# Mutating a nanobody against a Eubacteriales serine kinase

The target was a serine kinase from Eubacteriales, possibly a single domain of it: MVEKTVLLGKISDVKEFVKTVSEYGCDVDLISGKYIVDAKSIMGIFSLDLSKPILMRADCAEGDPLLADIDKFIFTAD

The starting nanobody, numbered sequentially rather than by an antibody scheme: QVQLVESGGGLVQAGGSLRLSCAASGFTLSSRDSYWYRQAPGKEREWVAAIIFLLGIIEYADSVKGRFTISRDNAKNTVYLQMNSLKPEDTAVYYCYVTSFVRYWGQGTQVTVSA

Backbone model:
Amino acid sequence: MVEKTVLLGKISDVKEFVKTVSEYGCDVDLISGKYIVDAKSIMGIFSLDLSKPILMRADCAEGDPLLADIDKFIFTAD
Amino acid sequence: QVQLVESGGGLVQAGGSLRLSCAASGFTLSSRDSYWYRQAPGKEREWVAAIIFLLGIIEYADSVKGRFTISRDNAKNTVYLQMNSLKPEDTAVYYCYVTSFVRYWGQGTQVTVSA
């Protein structure tokens, strides 16, 4: 189980993120407040407030290639 | 009762064809994203094909492009994977995956391709 914070501020970000995550077999959730949606569902993701950083929770190993492939969406506060 | 049930797996010679079915009950497949994944022994589950409803997109893994076709019959509430020109490396358990807000996994169907 790995957690990251992601920012999906543009429609193109969402499309690319879903495509990337969907290529991996592990379950991935996005969590915003009390809402949990499947990160592999375009409709689910668009139901969230995408103006804010969102918690991603992936049921995968810490070194999984998925984590490298989504690195460009990872939000880090300065 | 909400479930996805895969069928159509089996043993086939290399170069042969199989059609997998994934029947949904308790919910409708229309307006949801549908995926096929597969898992060979000792390997991670890998993506095979997708119908992404909202984007109007059908996509395939590079290893199956031109050989496999994903389709959906809304009247029968069933998603299909037509697998042609099968290779031994296609041997795996094939899983149907349907998602919108809630994800559903099928239990899998074994496909074995002999040389």

Every structure and effect described here was computed rather than measured.

## CDR1 and its neighbouring loops

The first variant put serine in place of the binder's Asp33 and asparagine in place of Arg103. Asp33, in CDR1, had hydrogen-bonded to the backbone of target Ile42. Arg103, in CDR3, had formed salt bridges with target Asp27, Asp29 and Asp38 and a hydrogen bond to the Val28 backbone. The variant was predicted to underperform the starting design by a wide margin. It had no reliable pose, plausibly because a short, neutral asparagine could not satisfy the clustered aspartates, though either mutation could have contributed.

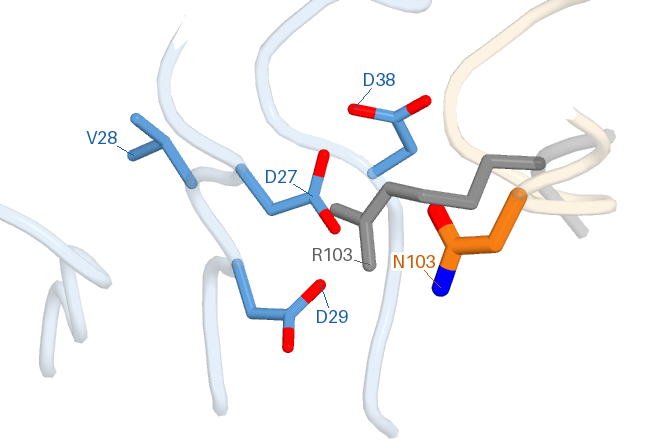
Asparagine in place of Arg103, overlaid on the earlier pose near target Asp27, Val28, Asp29 and Asp38, with the old side chain gray, the new one orange and target residues blue. Dashes in these pictures mark polar contacts in a single prediction; the discussion ignores those that don't recur across predictions.

Next came leucine in place of Ser34, a CDR1 residue with no consistent target contact. Predicted affinity declined sharply, and the starting design remained the running best. The nanobody could not be placed with confidence. This position usually faces a nanobody's interior, so extra bulk may have disturbed its target-facing neighbours, Asp33 and Tyr35.

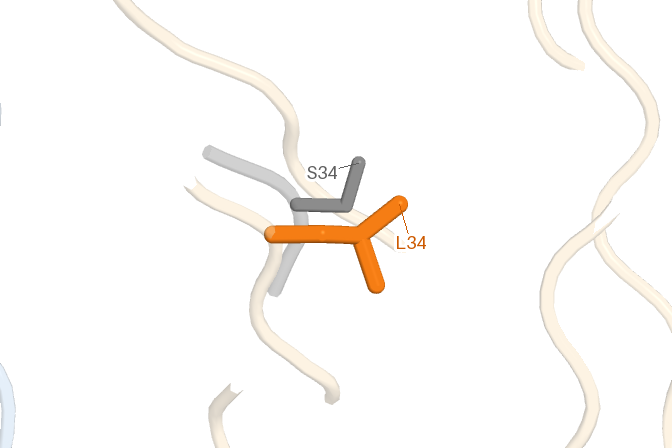
Leucine in place of Ser34, with no target residue close enough to draw.

Isoleucine in place of Leu29 in CDR1 was paired with phenylalanine in place of Ile52 in CDR2. Leu29 had made no lasting contact, and Ile52 had only grazed target Ile42. The pair was predicted to stabilize the complex and became the running best.

Ile29 still did not engage the target, but Phe52 rested against target Val18 and Ile42. Binder Arg45 gained a hydrogen bond to the backbone of target Gly25, while binder Trp105 lost its bond to target Asp27. The ring probably covered hydrophobic surface that isoleucine could not reach, although neither mutation was tested alone.

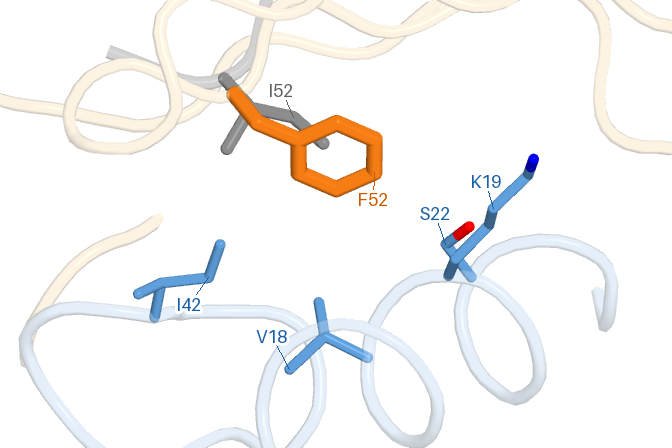
Phenylalanine in place of Ile52, beside target Val18, Lys19, Ser22 and Ile42.

With both mutations carried forward, arginine was tried in place of Ile58, a CDR2 residue without steady target contacts. This variant was predicted to fall far short of the running best. Arginine found no partner either, but contacts shifted elsewhere. Binder Asp33 and Phe101 picked up target Ser41 and Val37, respectively, while binder Tyr37, Leu55 and Ser100 lost contacts with target Gly25, Ile42 and Ser41. That suggested an indirect effect, perhaps through the shape of CDR2.

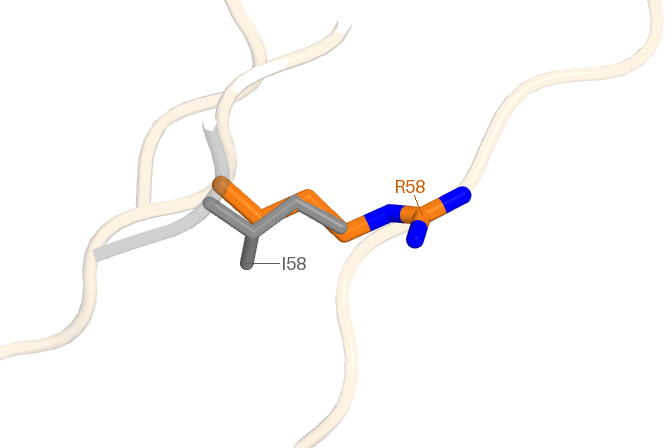
Arginine in place of Ile58, with no target residue near enough to show.

## CDR3 and the margins of the interface

Serine in place of Thr99 removed just a methyl group from CDR3. The threonine had hydrogen-bonded to target Asp38 and nestled against Asp38, Lys40 and Ser41. Modelled affinity dropped far below that of the running best. No dependable pose emerged even though serine kept a hydroxyl, so the methyl may have supplied packing or held that hydroxyl in position.

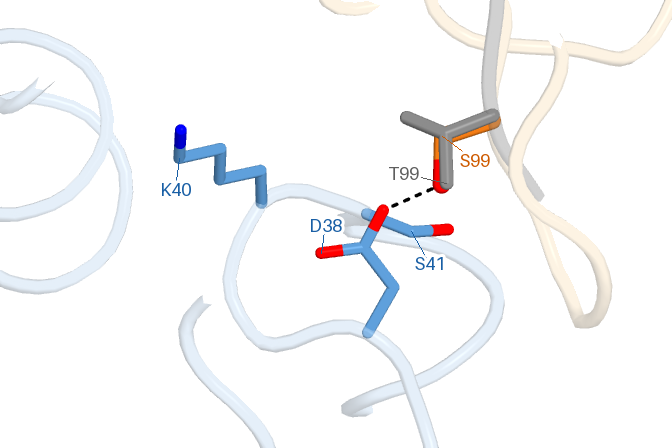
Serine in place of Thr99, near target Asp38, Lys40 and Ser41.

One step along the loop, leucine went in place of Ser100, whose backbone had hydrogen-bonded to target Ser41. The mutation was predicted to destabilize the complex and was not kept. Leu100 touched target Met43 and made a backbone-to-backbone hydrogen bond with target Asp38, while binder Asp33 and Phe101 also gained contacts. However, binder Tyr37 and Arg45 lost interactions with target Gly25, and binder Leu55 left target Lys15. In this background, the local gain may have cost the nanobody its fit elsewhere.

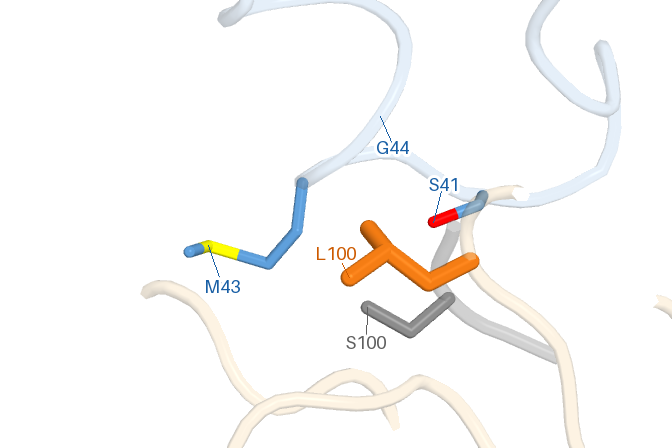
Leucine in place of Ser100, near target Ser41, Met43 and Gly44.

The following variant combined leucine in place of Ser100 with glycine in place of Ser31, a CDR1 residue that had brushed target Met43. It was predicted to underperform the running best. Gly31 also only brushed Met43, and Leu100 again traded the bond to target Ser41 for contacts with Asp38 and Met43. Binder Asp33 and Ile57 gained contacts, but binder Tyr37, Thr99 and Phe101 lost packing against target Gly25, Ser41 and Met43. Trimming position 31 apparently did not suffice to accommodate the leucine.

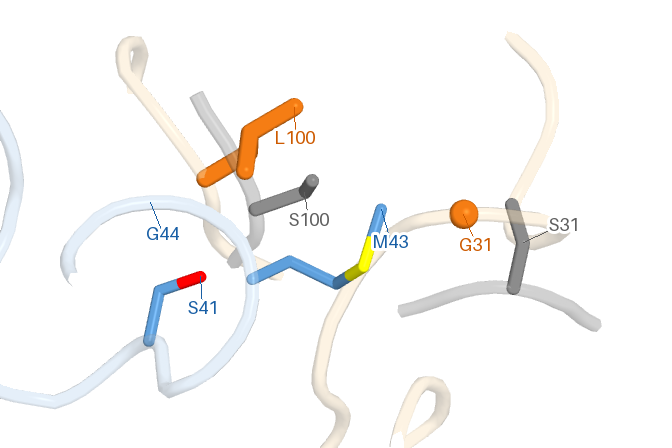
Leucine in place of Ser100 and glycine in place of Ser31, near target Ser41, Met43 and Gly44.

Methionine then went in place of Ile58, the CDR2 residue that lacked a target partner. Predicted affinity declined from the running best. Met58 made no steady contact, and binder Phe101 no longer lay against target Met43. The contacts did not explain how one change led to the other.

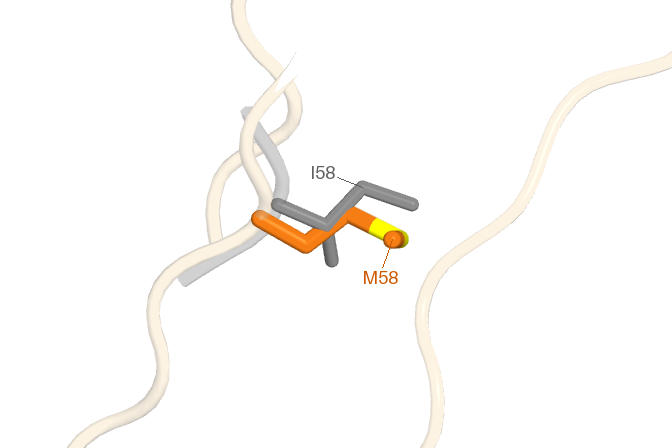
Methionine in place of Ile58, with no target residue within drawing range.

Alanine in place of Arg32 shortened a CDR1 side chain that had no stable hold on the target. It was predicted to stabilize the complex, and this variant became the running best. Ala32 had no direct contact either, but neighbouring Asp33 now packed against target Ile42. Binder Trp105 regained its hydrogen bond to target Asp27, while binder Phe101 lost touch with target Ser47. Removing a long, charged side chain may have let the loops settle more comfortably.

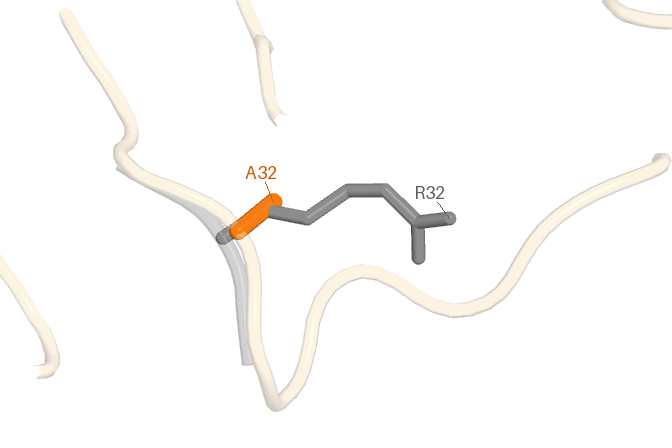
Alanine in place of Arg32, with no target residue close enough to appear.

On this new background, leucine was again put in place of Ser100, which still had its backbone bond to target Ser41. The variant was predicted to outperform the running best and replaced it. Leu100 lay against target Met43. Now it was binder Phe101 whose backbone bonded to target Ser41 and the Asp38 backbone, and it also recovered its contact with target Ser47. Binder Thr99 gave up some packing against target Asp38.

Only position 32 distinguished this variant from the earlier one that added Leu100 alone. A reasonable inference is that leucine suited the hydrophobic methionine all along, but CDR3 could accommodate it well only once Arg32 had been shortened.

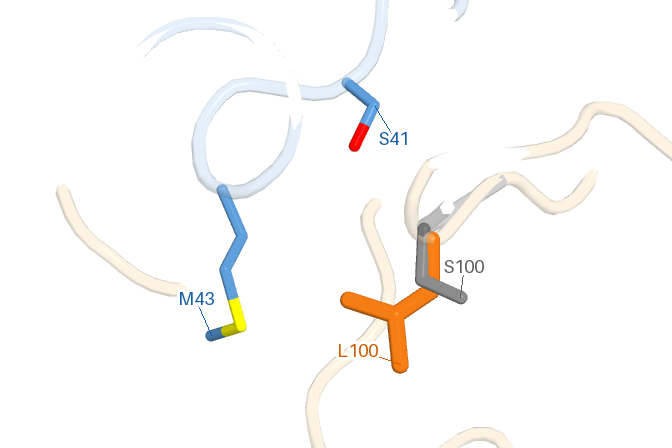
Leucine in place of Ser100, beside target Ser41 and Met43.

## The target's aspartates and the Lys15 helix

Isoleucine in place of Leu55 came together with isoleucine in place of Arg103. Leu55, in CDR2, had leaned on target Lys15 and Ile42, while Arg103 had bridged to the target's aspartate cluster. Computed affinity fell steeply from the running best. There was no trustworthy pose to inspect. Lost charge pairing was a likely cause, but this variant could not separate it from the change at position 55.

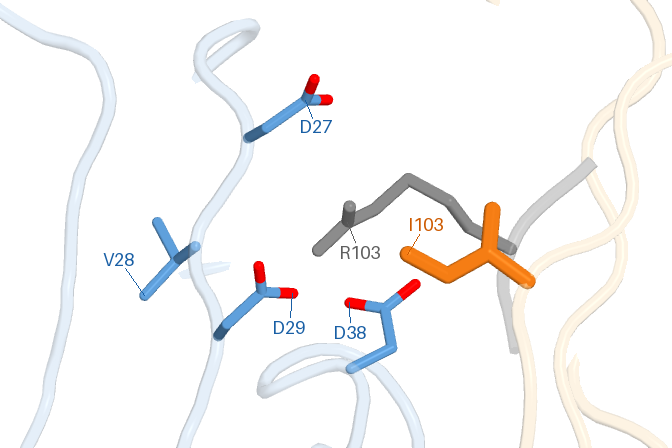
Isoleucine in place of Arg103, near target Asp27, Val28, Asp29 and Asp38.

At the start of CDR3, asparagine went in place of Tyr97, which had hydrogen-bonded to target Asp38 and packed against Lys40. The mutation was predicted to destabilize the complex. Asn97 only skimmed Lys40 and made no bond to Asp38. Although asparagine can donate hydrogen bonds, it was probably too short to do so here, and it offered no ring for the lysine's hydrocarbon chain to rest on.

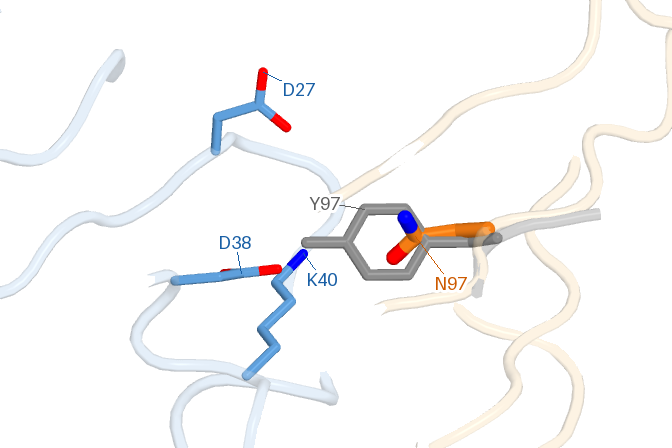
Asparagine in place of Tyr97, near target Asp27, Asp38 and Lys40.

Another variant placed glutamate at Leu55 and lysine at Tyr97, replacing the binder residues that had met target Lys15 and Ile42, and target Asp38 and Lys40, respectively. It was predicted to trail the running best by a long way. No convincing pose was found. Each new charge had a possible partner, but glutamate would also have faced hydrophobic Ile42, and lysine the like-charged Lys40. Either mismatch could have contributed.

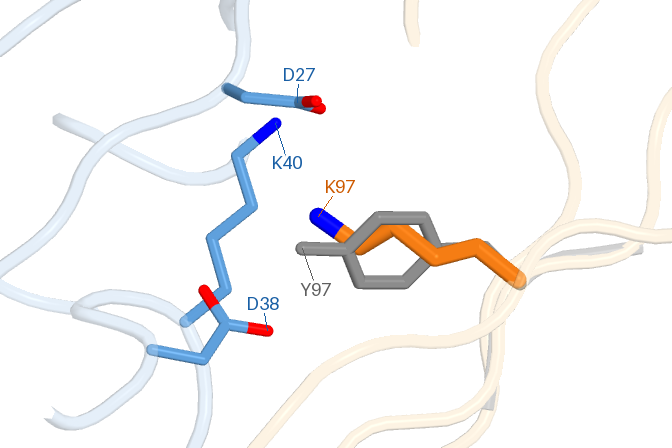
Lysine in place of Tyr97, overlaid on the earlier pose near target Asp27, Asp38 and Lys40.

Isoleucine in place of Arg103 was then tested alone, removing the side chain that had engaged target Asp27, Asp29, Asp38 and the Val28 backbone. Predicted affinity showed a large decline from the running best. The pose was again uncertain, so this mutation was enough without any change to binder Leu55. A hydrophobic side chain presumably left the target's clustered negative charges without a partner.

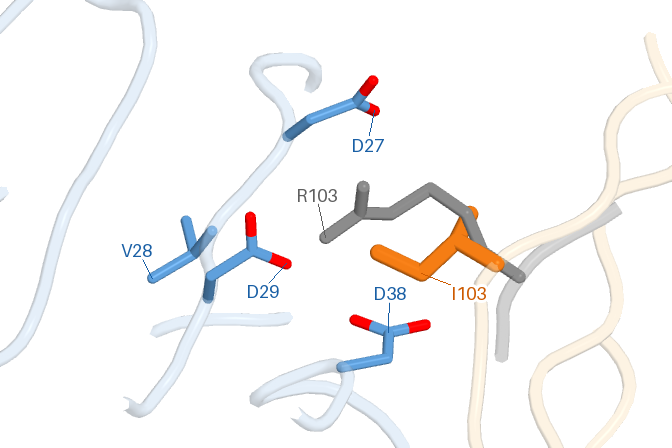
Isoleucine in place of Arg103, overlaid on the earlier pose near target Asp27, Val28, Asp29 and Asp38.

## CDR2 and CDR3 along the target's helices

Tyrosine in place of Phe52 added a hydroxyl to a CDR2 ring that by now touched target Val18, Lys19, Ser22 and Ile42. It was predicted to leave the stability of the complex about unchanged, and Phe52 stayed. Tyr52 kept most of the packing and hydrogen-bonded to target Ser22, but binder Tyr35 lost its own bond to that serine. The exchange probably brought no net gain.

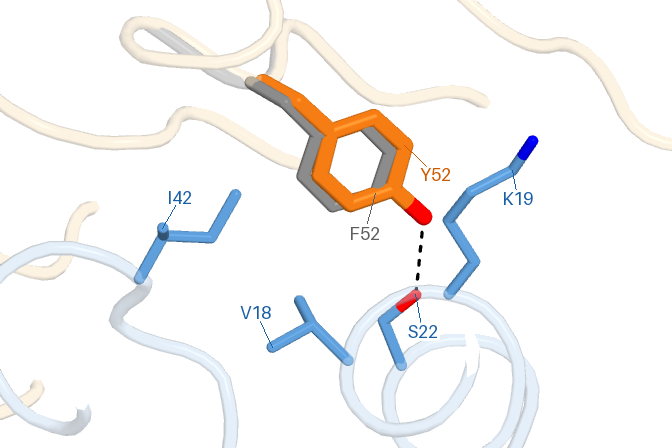
Tyrosine in place of Phe52, beside target Val18, Lys19, Ser22 and Ile42.

Methionine in place of Ile58, still a position without a target contact, was retried with the binder's Ala32 and Leu100 present. The variant was predicted to roughly match the running best and was not adopted. Met58 again found no partner, though binder Phe53 gained packing against target Met43. Position 58 seemed to act indirectly, with methionine's cost depending on the surrounding loops.

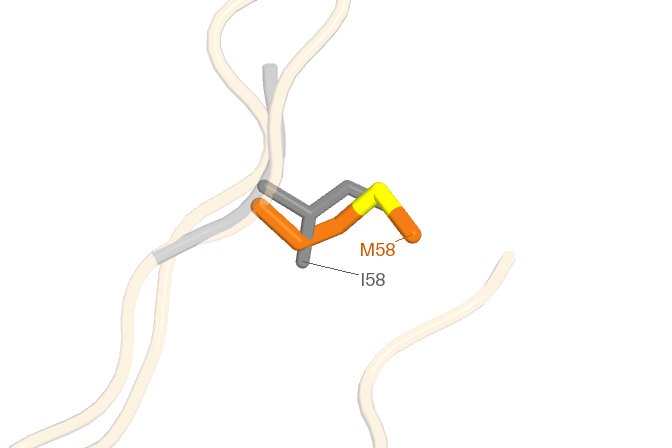
Methionine in place of Ile58, with no target residue near enough to draw.

Leucine in place of Phe101 was combined with alanine in place of Arg103, both in CDR3. Phe101 had covered target Met43, Gly44 and Ser47 and bonded through its backbone to Asp38 and Ser41, while Arg103 had held the aspartate cluster. Expected affinity was far below that of the running best. Leu101 made no steady contact and Ala103 scarcely reached target Asp38, although binder Leu100 gained a backbone bond to target Ser41. The loss fitted the other Arg103 replacements, so the share due to position 101 remained unknown.

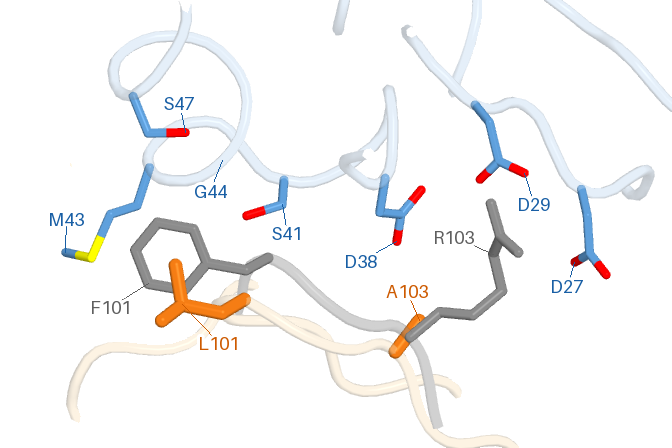
Leucine in place of Phe101 and alanine in place of Arg103, near target Asp27, Asp29, Asp38, Ser41, Met43, Gly44 and Ser47.

## The whole interface

The best design overall carried Ile29, Ala32, Phe52 and Leu100. It had a confidently modelled interface and was predicted to bind far better than the starting nanobody.

Its sequence: QVQLVESGGGLVQAGGSLRLSCAASGFTISSADSYWYRQAPGKEREWVAAIFFLLGIIEYADSVKGRFTISRDNAKNTVYLQMNSLKPEDTAVYYCYVTLFVRYWGQGTQVTVSA

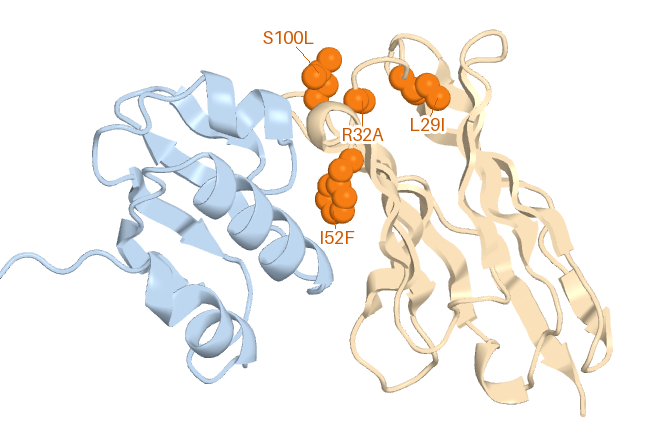
The final complex, with the target pale blue, the binder pale orange and the side chains that differ from the start as orange spheres.

The predictions favored a binder that met the target's Asp27, Asp29 and Asp38 with a long, positively charged arginine at position 103. Every variant lacking it fared far worse. Nearby, they favored tyrosine at binder position 97 and threonine at 99, which combined hydrogen bonding to target Asp38 with close packing. Smaller polar side chains did not substitute for either.

Along the target's helices, the favored design used hydrophobic side chains: an aromatic ring at 52 against target Val18 and Ile42, and leucine at 100 against target Met43, the latter helping only with alanine at 32. Binder Leu54, Leu55 and Phe101 extended that packing, while binder Asp33, Tyr35, Tyr37, Glu59 and Trp105 supplied polar contacts, though none of these was tested alone.

The predictions argued against leucine at binder position 34, arginine at 58, and the combination of glutamate at 55 with lysine at 97. They also favored judging each side chain together with its neighbouring loops, since residues with no steady target contact could decide whether a mutation at the interface helped.